Designing an antibody Fv against RusA

A lysine projects from the middle of a helical surface on the target, the endodeoxyribonuclease RusA from Sphingomonadaceae, and meets two aspartates of the starting antibody Fv.

Target sequence: MTPLSLPWPPKELNPNSTAPLRAKMSAKKSYRELCWGLSLSRKGSVPDGPLRLILTFCPPDRRARDDDNMLASFKHGRDGLALALGINDGRFRTSFTVGDVVPGGAVLVEVEPA

Starting design: VH: EVKLHQSGAELVNPGASVKISCKAPGYTFTNFVIEWVKQRPGHGLEWIGEIYPGSGFTNYNEKFKDKATFTADTSSNTAYMQLSSLTSDDSAVYYCAKRDEGYWGQGTTVTVSS VL: DIELTQSPSSMYASLGERVTITCKASQDISNYLNWFQQKPGKSPKTLIYHANKLDDGVPSRFSGSGSGQDYSLIISSLEFEDMGIYYCLQDFFFTRTFGGGTKLELK

The predicted pose of the binder on its target:
């Protein structure tokens, strides 16, 4: 699969977010959908069997960030990716790293056989 | 007060194009979505599609893929819908919405003269 | 390509009556159903999001229920200001679809 660049998760999706319930629900739905749409070009390019999902989080600034919160914030984007590829979440084994700062941030996604 | 402001009514000839604007002043938009809706008398509401202004991602209802084109200008917080090759079936009120926040534009009436 | 079937297409009701409007989806939409009210000459107004969540500023006489394919909008005690057309919308699938609308008129 050719690598993807997905948008950085909205701040409302951070587990520490104090945003109103409606804003959080809206952000979950829209981020899932956006990542779904951006991943559709990769439908049918996924190998059979168990998969390794390799995530590189490229943050928008130099603020200190909790790794667990970055993964949690991306959860709905990951769901959109899986939906676009037509695969069950249970087929992924996920690894991640933190990359360089990128304006606006990005989550780089690679999928390969496990 | 109206949260989204749309451009004024249009009276146009068959075969022409129109461009409707939708301005959402006072918002910094991360991963927000603008949706477009058509309403003909007696036909209820039809979802035309959506744009994610931050990424430029667009998602069109198949019925409108060859009719509508969405663009956005994030510096002015303005989204646009262009309708092409107008016919009498395109005479309608068109709404923009930030539906997930409950904000709707006031509507733009397009009348295609016969 | 999800169809939403609203019932009834129109109805009359008296002040103080309990009103129920239904919306049936052709597939499971997992509570991604929204309800809107539109008064003559006005933009639609959101009432309910995610099947049963009341939008800000909506009177508590409005409620939503249902799951899977079957959803309802309920007005517990009809008021004069509730006249208008009611629409459901599903936003589970990539292409959103509206129901056909229900016109609510006072007797």
């Amino acid at each position: 699969m050719t690598p993807l660049s997905l948008p950085w998760p909205p701040k409302e999706l951070n587990p520490n977010s104090t945003a109103p319930l409606r804003a959080k629900m809206s952000a979950k739905k829209s981020y899932r959908e956006l990542c779904w749409g951006l991943s559709l070009s990769r439908k049918g390019s996924v190998p059979d069997g168990p998969l390794r999902l390799i995530l590189t989080f490229c943050p928008p600034d130099r603020r200190a960030r909790d790794d667990d919160n970055m993964l949690a914030s991306f959860k709905h984007g990951r769901d959109g990716l899986a939906l676009a590829l037509g695969i069950n979440d249970g087929r992924f084994r996920t690894s991640f790293t933190v990359g360089d700062v990128v304006p606006g941030g990005a989550v780089l996604v690679e999928v390969e056989p496990a | 007060e109206v949260k989204l402001h749309q451009s004024g009514a249009e009276l146009v000839n068959p075969g022409a194009s129109v461009k409707i604007s939708c301005k959402a002043p006072g918002y910094t938009f991360t991963n927000f979505v603008i949706e477009w809706v058509k309403q003909r008398p007696g036909h209820g509401l039809e979802w035309i599609g959506e744009i994610y202004p931050g990424s430029g991602f667009t998602n069109y209802n198949e019925k409108f893929k060859d009719k509508a084109t969405f663009t956005a200008d994030t510096s002015s917080n303005t989204a646009y819908m262009q309708l092409s090759s107008l016919t009498s079936d395109d005479s309608a009120v068109y709404y923009c919405a930030k539906r997930d926040e409950g904000y709707w534009g006031q509507g733009t009436t397009v009348t295609v003269s016969s | 390509d999800i169809e939403l079937t609203q019932s009834p297409s129109s109805m009359y009701a008296s002040l103080g009556e309990r009103v129920t409007i239904t919306c049936k989806a052709s597939q499971d939409i997992s509570n991604y159903l929204n309800w809107f009210q539109q008064k003559p000459g006005k933009s639609p107004k959101t009432l309910i999001y995610h099947a049963n969540k009341l939008d800000d500023g909506v009177p508590s006489r409005f409620s939503g229920s249902g799951s899977g394919q079957d959803y309802s909008l309920i007005i517990s005690s009809l008021e004069f200001e509730d006249m208008g057309i009611y629409y459901c919308l599903q936003d589970f699938f990539f292409t959103r679809t509206f129901g056909g609308g229900t016109k609510l008129e006072l007797k």

Binder residues carry the label VH or VL and are numbered sequentially along each chain; unlabelled residues belong to the target. The central lysine is Lys29. Toward one end of the site lie Leu21, Arg22, Met25 and Ser26, and toward the other Arg32, Glu33, Leu34, Trp36 and Gly37.

Every structure and binding effect described here is predicted by computation, not measured. Each candidate is made from, and compared with, the current lead, meaning the best design so far.

1. The first candidate has lysine in place of VH Glu50, glutamine in place of VH Asp100, glutamate in place of VL Tyr49 and aspartate in place of VL His50. VH Glu50 sits near the like-charged Glu33, while VH Asp100, in CDR-H3, hydrogen-bonds to Arg22 and Ser26 and pairs with Lys29. Both VL residues touch Met25, and VL Tyr49 also meets Arg22. The predicted effect is strongly negative. No reliable pose emerges, possibly because a salt bridge and aromatic packing are removed together.

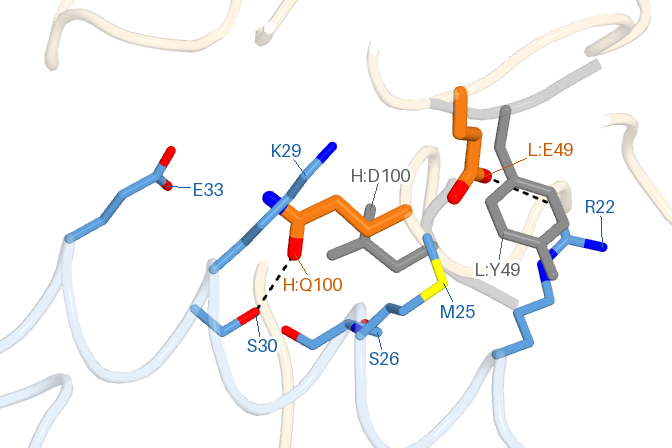
Glutamine in place of VH Asp100 and glutamate in place of VL Tyr49 near Arg22, Met25 and Lys29, with old side chains gray, new ones orange and target residues blue. Throughout, dashed lines are the polar contacts of just the one model drawn; the text counts only contacts that most of the models share.

2. The sole edit is glutamine in place of VH Glu101, a CDR-H3 residue that grazes Arg22. The candidate is inferior by the score. Glutamine makes the same faint contact, while VH Arg99 trades its backbone hydrogen bond to Arg22 for a salt bridge with Glu33. Negative charge may help near this basic stretch even without direct pairing.

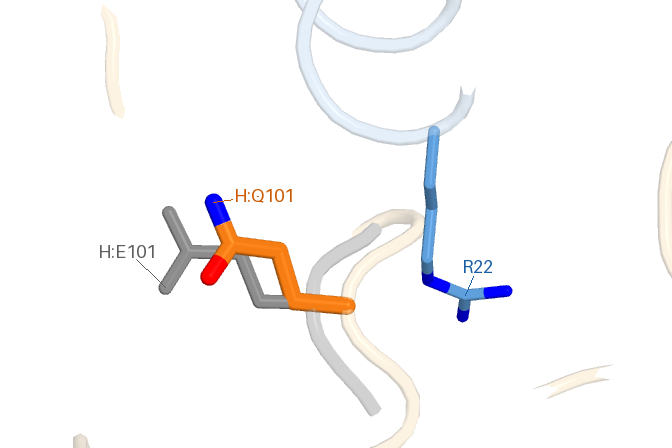
Glutamine in place of VH Glu101, beside Arg22.

3. Here leucine stands in place of VH Tyr52, arginine in place of VH Gly102 and leucine in place of VL Phe92. The CDR-H2 tyrosine lies against Ser30 and Leu34 and hydrogen-bonds to Ser30 and Glu33; the other two brush Arg22 and Arg32, respectively. By the score, the result is far inferior. The complex cannot be modelled with confidence. Losing the VH ring and adding positive charge near Arg22 are both plausible causes.

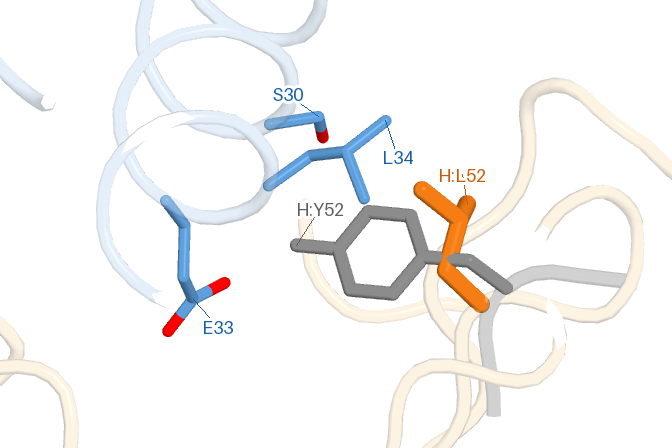
Leucine in place of VH Tyr52, with Ser30, Glu33 and Leu34.

4. This candidate carries serine in place of VH Asn31, glutamate in place of VH Phe57, glutamine in place of VL His50 and serine in place of VL Asp91. In order, the old residues contact Pro10 and Ser30, Leu34 and Gly37, Met25, and Lys29. A large negative effect is predicted, with no dependable pose. Glutamate probably suits the nonpolar Leu34 patch poorly, and serine cannot balance the charge of Lys29.

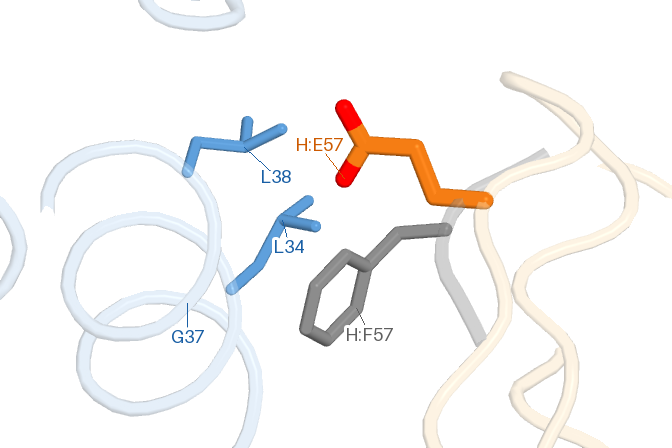
Glutamate in place of VH Phe57, laid onto the current lead's pose near Leu34, Gly37 and Leu38.

5. Phenylalanine goes in place of VH Tyr52, and tyrosine in place of both VL Lys53 and VL Phe92. VH Tyr52 contacts Ser30, Glu33 and Leu34, the CDR-L2 lysine rests on Leu21 and Met25, and VL Phe92 skims Arg32. The candidate is superior by the score and becomes the current lead. VH Phe52 packs against the same three residues, VL Tyr53 covers Leu21, and VL Tyr92 forms a backbone hydrogen bond with Arg32. VH Arg99 leaves Arg22 and Lys29 for Ser30 and Glu33. The VH hydroxyl appears dispensable, though no single edit can take the credit.

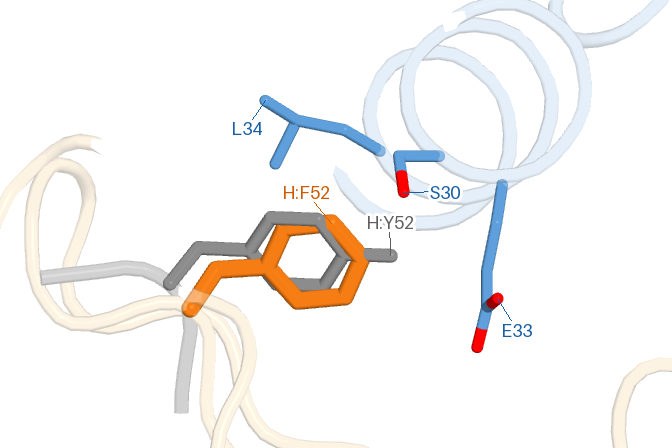
Phenylalanine in place of VH Tyr52, with Ser30, Glu33 and Leu34.

6. The edits are glycine in place of VH Asp100, arginine in place of VL Tyr32, asparagine in place of VL Tyr53 and lysine in place of VL Arg96. The first two old residues meet Lys29, the third touches Leu21, and the fourth pairs with Glu33. The predicted effect is sharply negative, and the binder's placement is uncertain. Removing an acid while adding a base beside Lys29 probably creates repulsion.

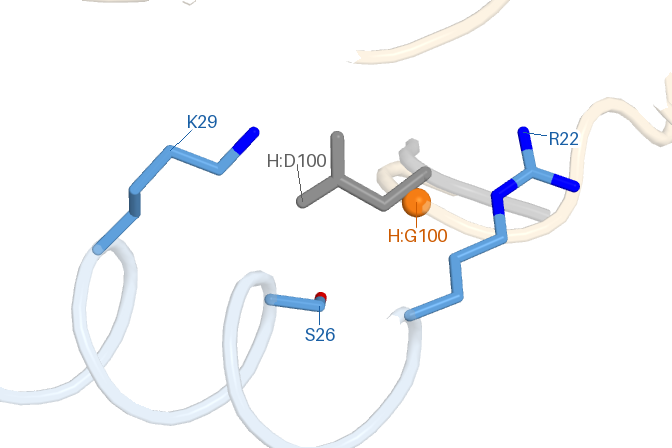
Glycine in place of VH Asp100, laid onto the current lead's pose with Arg22, Ser26 and Lys29.

7. Next come glutamate in place of VH Asn59, threonine in place of VL Tyr53 and leucine in place of VL Asp55. The originals respectively hydrogen-bond to Glu33, cover Leu21 and form a salt bridge with Arg22. This candidate is far inferior by the score. The pose shifts: VH Glu59 just reaches Trp36, VL Thr53 meets Met25, and VL Leu55 lies against Arg22. The lost charge pair and a new acid near Glu33 may both contribute.

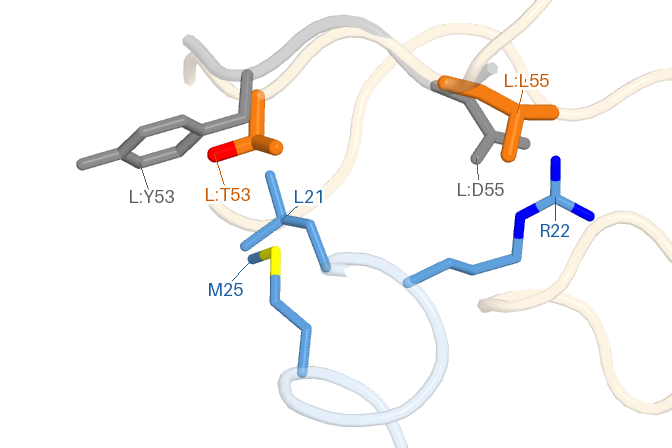
Threonine in place of VL Tyr53 and leucine in place of VL Asp55 near Leu21, Arg22 and Met25, with the old binder laid onto the new pose.

8. Tryptophan appears in place of VH Phe52, glutamate in place of VH Phe57, tyrosine in place of VH Asp100 and leucine in place of VL Asp91. The phenylalanines share Leu34, and the aspartates share Lys29. The predicted effect is heavily negative. No trustworthy pose is found, plausibly because Lys29 loses both acidic partners to bulky neutral groups.

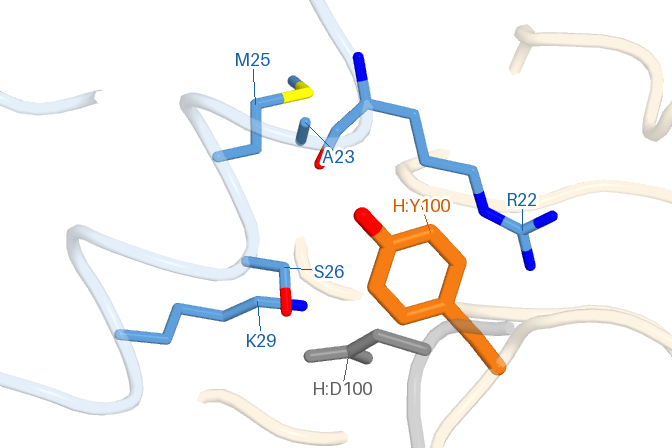
Tyrosine in place of VH Asp100, laid onto the current lead's pose near Arg22, Ser26 and Lys29.

9. This candidate has isoleucine in place of VH Ser55, arginine in place of VH Phe57, methionine in place of VH Asn59 and tryptophan in place of VL Asp91. The three CDR-H2 residues line the stretch from Glu33 to Gly37, the serine only loosely, and the aspartate pairs with Lys29. It is greatly inferior by the score and has no convincing pose. Charge on a nonpolar patch and crowding at Lys29 are possible reasons.

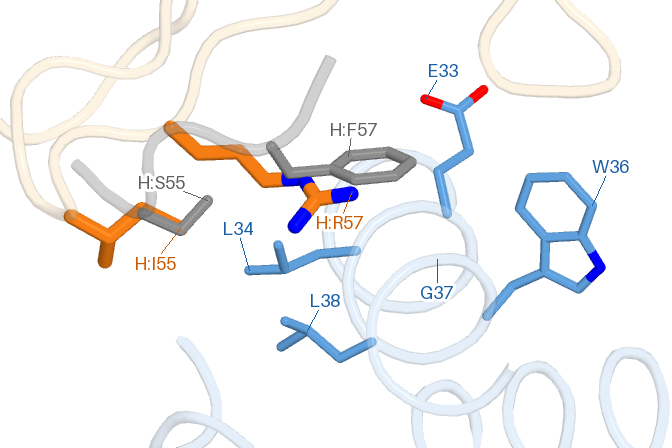
Arginine in place of VH Phe57 and isoleucine in place of VH Ser55, near Leu34, Trp36 and Gly37.

10. The one edit is isoleucine in place of VH Arg99, which hydrogen-bonds to Ser30 and forms a salt bridge with Glu33. The predicted effect is positive, making this the current lead. Isoleucine merely brushes Arg22, but VH Lys98 now hydrogen-bonds to Ser26 and Ser30, and VH Glu101 to Ser26; VL Tyr92 loses its bond to Arg32. A salt bridge can thus be expendable, perhaps because CDR-H3 settles better with less positive charge facing a basic helix.

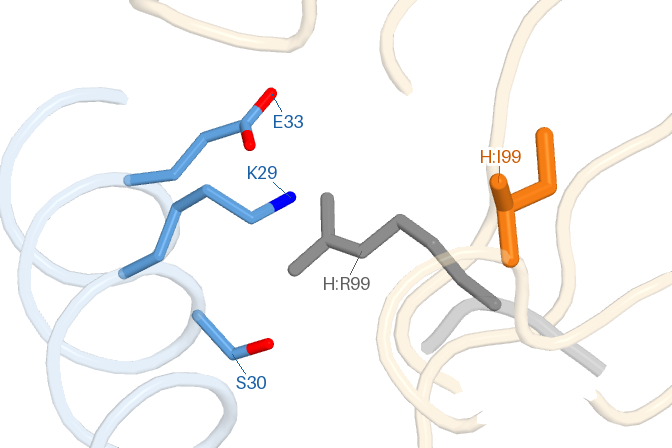
Isoleucine in place of VH Arg99, with Lys29, Ser30 and Glu33.

11. Lysine goes in place of both VH Asn31 and VL Tyr49, with asparagine in place of VH Ser55. VH Asn31 grazes Pro10, VH Ser55 grazes Leu34 and Leu38, and the framework tyrosine rests against Arg22. By the score the candidate is much inferior, and its pose is unresolved. A lysine facing Arg22 is a likely liability.

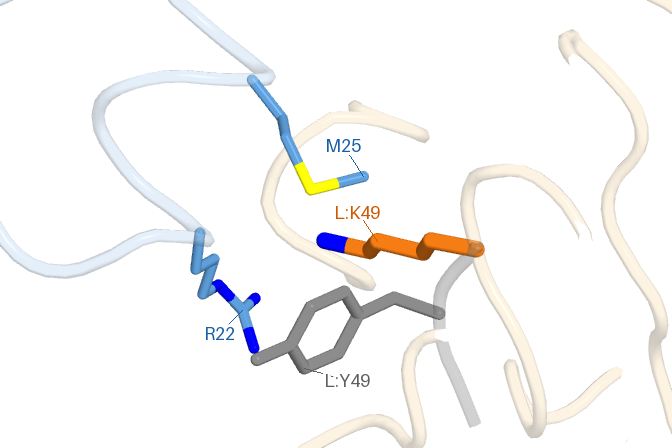
Lysine in place of VL Tyr49, near Arg22 and Met25.

12. Glutamine stands in place of VL Phe93, a CDR-L3 residue lying against Arg32. The predicted effect is about neutral, so the current lead stays. Glutamine makes no lasting target contact, but VL Phe94 takes up packing against Arg32, which may compensate.

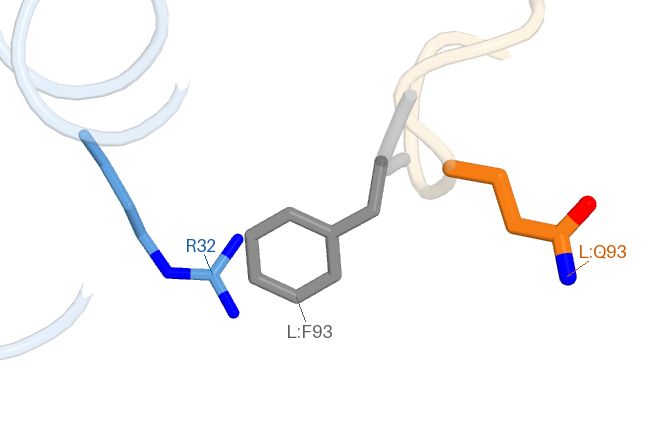
Glutamine in place of VL Phe93, beside Arg32.

13. The edits are arginine in place of VL Tyr49, glutamate in place of VL Asp55 and tyrosine in place of VL Phe93. The first two old residues hold Arg22, and the third touches Arg32. A strongly negative effect is predicted. VL Arg49 still packs against Arg22 and VL Glu55 keeps the salt bridge, but VL Tyr93 leaves the target and VH Asp100 loses its backbone bond to Arg22. Bringing two arginines together may be the main cost.

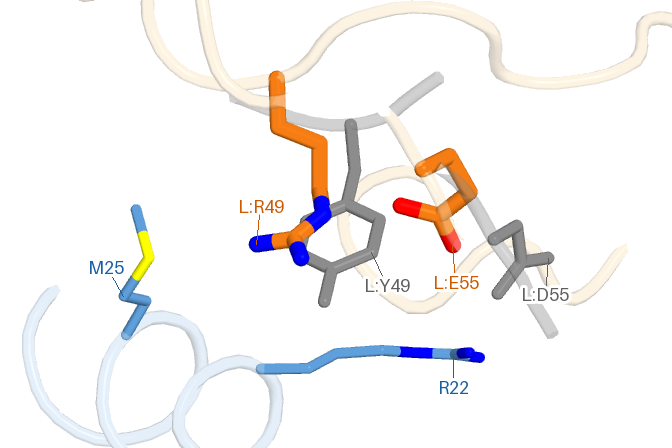
Arginine in place of VL Tyr49 and glutamate in place of VL Asp55, near Arg22 and Met25.

14. Leucine goes in place of VH Phe57, VL Tyr49 and VL Phe94, and glycine in place of VH Asp100. Both phenylalanines touch Trp36, the tyrosine meets Arg22, and the aspartate engages Arg22, Ser26 and Lys29. The result is inferior by the score. VH Leu57 packs against Leu34, Gly37 and Leu38, VL Leu49 against Met25, and VL Leu94 against Glu33 and Trp36. Glycine scarcely reaches Ser26 and Lys29, so lost polar bonds may explain the decline.

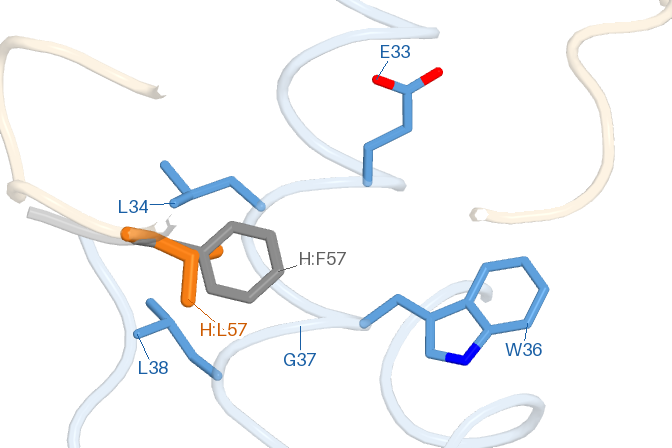
Leucine in place of VH Phe57, with Leu34, Trp36, Gly37 and Leu38.

15. This candidate has tyrosine in place of VH Phe52, arginine in place of VL Tyr49, and leucine in place of both VH Asp100 and VL Phe94. In order, the old contacts include Leu34, Arg22, Lys29 and Trp36. The predicted effect is large and negative. VH Tyr52 and the VL Leu94 position both gain hydrogen bonds to Glu33, but VH Leu100 offers Ser26 and Lys29 only packing, and VL Arg49 sits close to Arg22. Poor charge matching probably outweighs the added bonds.

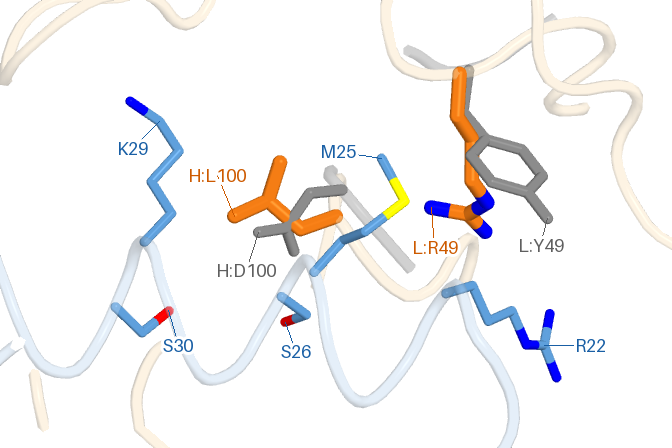
Leucine in place of VH Asp100 and arginine in place of VL Tyr49, near Arg22, Ser26 and Lys29.

16. Tyrosine appears in place of both VH Phe57 and VL Asp55, asparagine in place of VH Lys98 and glutamine in place of VL Arg96. The phenylalanine covers Leu34, Trp36 and Gly37, and the lysine bonds to Ser26 and Ser30; the aspartate pairs with Arg22, the arginine with Glu33. The candidate is inferior by the score. VH Tyr57 trades Trp36 for Leu38, and VL Tyr55 lies against Arg22, which now pairs with VH Glu101 and VL Asp56. Neither new amide holds the target, a possible source of the loss.

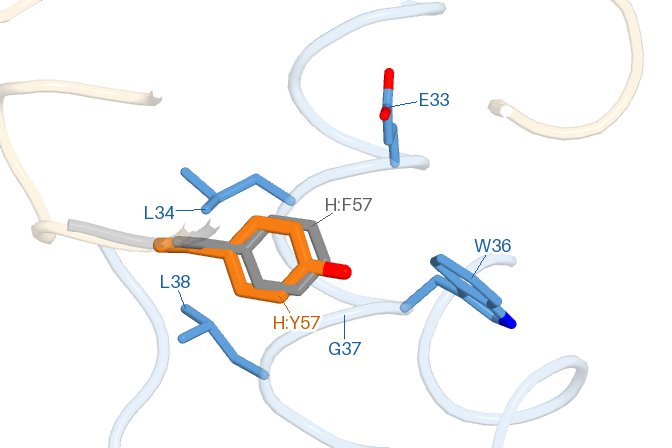
Tyrosine in place of VH Phe57, with Leu34, Trp36, Gly37 and Leu38.

17. Serine goes in place of both VH Asn59 and VL Asp91, phenylalanine in place of VL Tyr92 and tryptophan in place of VL Phe94. The first two engage Glu33 and Lys29, respectively, the tyrosine has no stable contact, and VL Phe94 touches Trp36 and Leu83. The predicted effect is negative. VH Ser59 loses contact, VL Ser91 and VL Phe92 only skim Lys29 and Arg32, and VL Trp94 keeps Trp36 alone. The missing Lys29 salt bridge is a likely contributor.

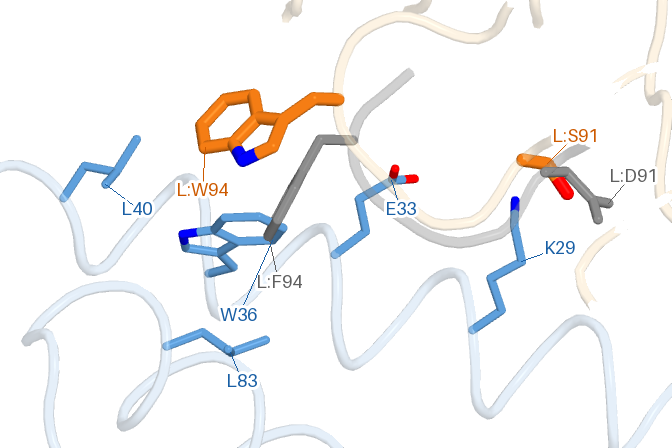
Tryptophan in place of VL Phe94 and serine in place of VL Asp91, near Lys29, Trp36 and Leu83.

18. Aspartate stands in place of both VH Glu101 and VL Asn52, proline in place of VL Phe94 and histidine in place of VL Arg96. The glutamate bonds to Ser26, the asparagine lacks a lasting contact, the phenylalanine touches Trp36 and Leu83, and the arginine pairs with Glu33 but lies near Lys29. Superior by the score, this candidate becomes the current lead. VL Pro94 keeps both nonpolar contacts, VL His96 packs and hydrogen-bonds with Glu33, and VL Tyr92 regains Arg32. The new aspartates make little or no contact, and VH Lys98 loses its serine bonds. Less repulsion at Lys29 may help, although the edits are not tested separately.

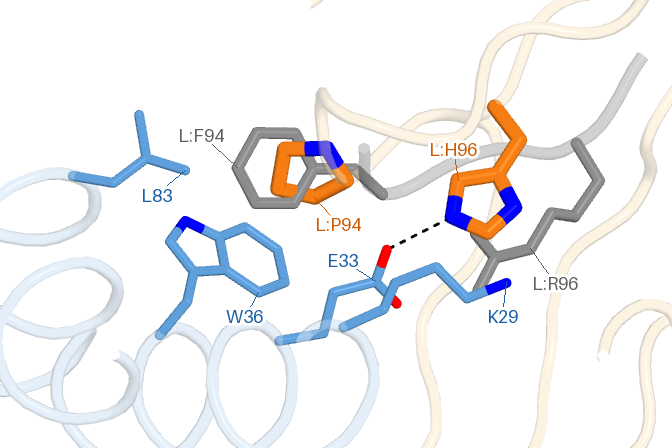
Proline in place of VL Phe94 and histidine in place of VL Arg96, with Lys29, Glu33, Trp36 and Leu83.

Candidate 18 is the best overall, far superior to the start by the score and with a confidently predicted interface. It carries forward VH Phe52, VH Ile99, VH Asp101, VL Asp52, VL Tyr53, VL Tyr92, VL Pro94 and VL His96.

Final design: VH: EVKLHQSGAELVNPGASVKISCKAPGYTFTNFVIEWVKQRPGHGLEWIGEIFPGSGFTNYNEKFKDKATFTADTSSNTAYMQLSSLTSDDSAVYYCAKIDDGYWGQGTTVTVSS VL: DIELTQSPSSMYASLGERVTITCKASQDISNYLNWFQQKPGKSPKTLIYHADYLDDGVPSRFSGSGSGQDYSLIISSLEFEDMGIYYCLQDYFPTHTFGGGTKLELK

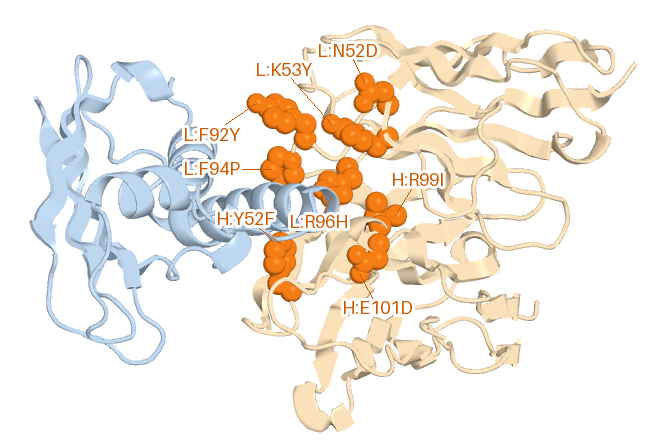
The whole final complex, with the target pale blue, the binder pale orange and side chains that differ from the start as orange spheres.

The predictions favor a binder that meets this target's basic residues with acids: VH Asp100 and VL Asp91 at Lys29, VL Asp55 at Arg22, and a nearby negative charge at VH position 101. Aromatic rings surround these pairs, with VL Tyr32 against Lys29 and VL Tyr49, VL His50 and VL Tyr53 over the Leu21, Arg22 and Met25 patch. At the other end, they favor nonpolar packing from VH Phe52 and VH Phe57 around Leu34, and from VL position 94 at Trp36 and Leu83, where proline suffices. Glu33 appears well served by a hydrogen-bonding partner such as VL His96.

They disfavor removing the acids at Lys29, placing a base at VL position 49, or putting either charge at VH position 57, though these warnings rest on combined edits. The single edits at VH positions 99 and 101 give the cleanest evidence, and both point to better predicted binding when CDR-H3 is more negatively charged.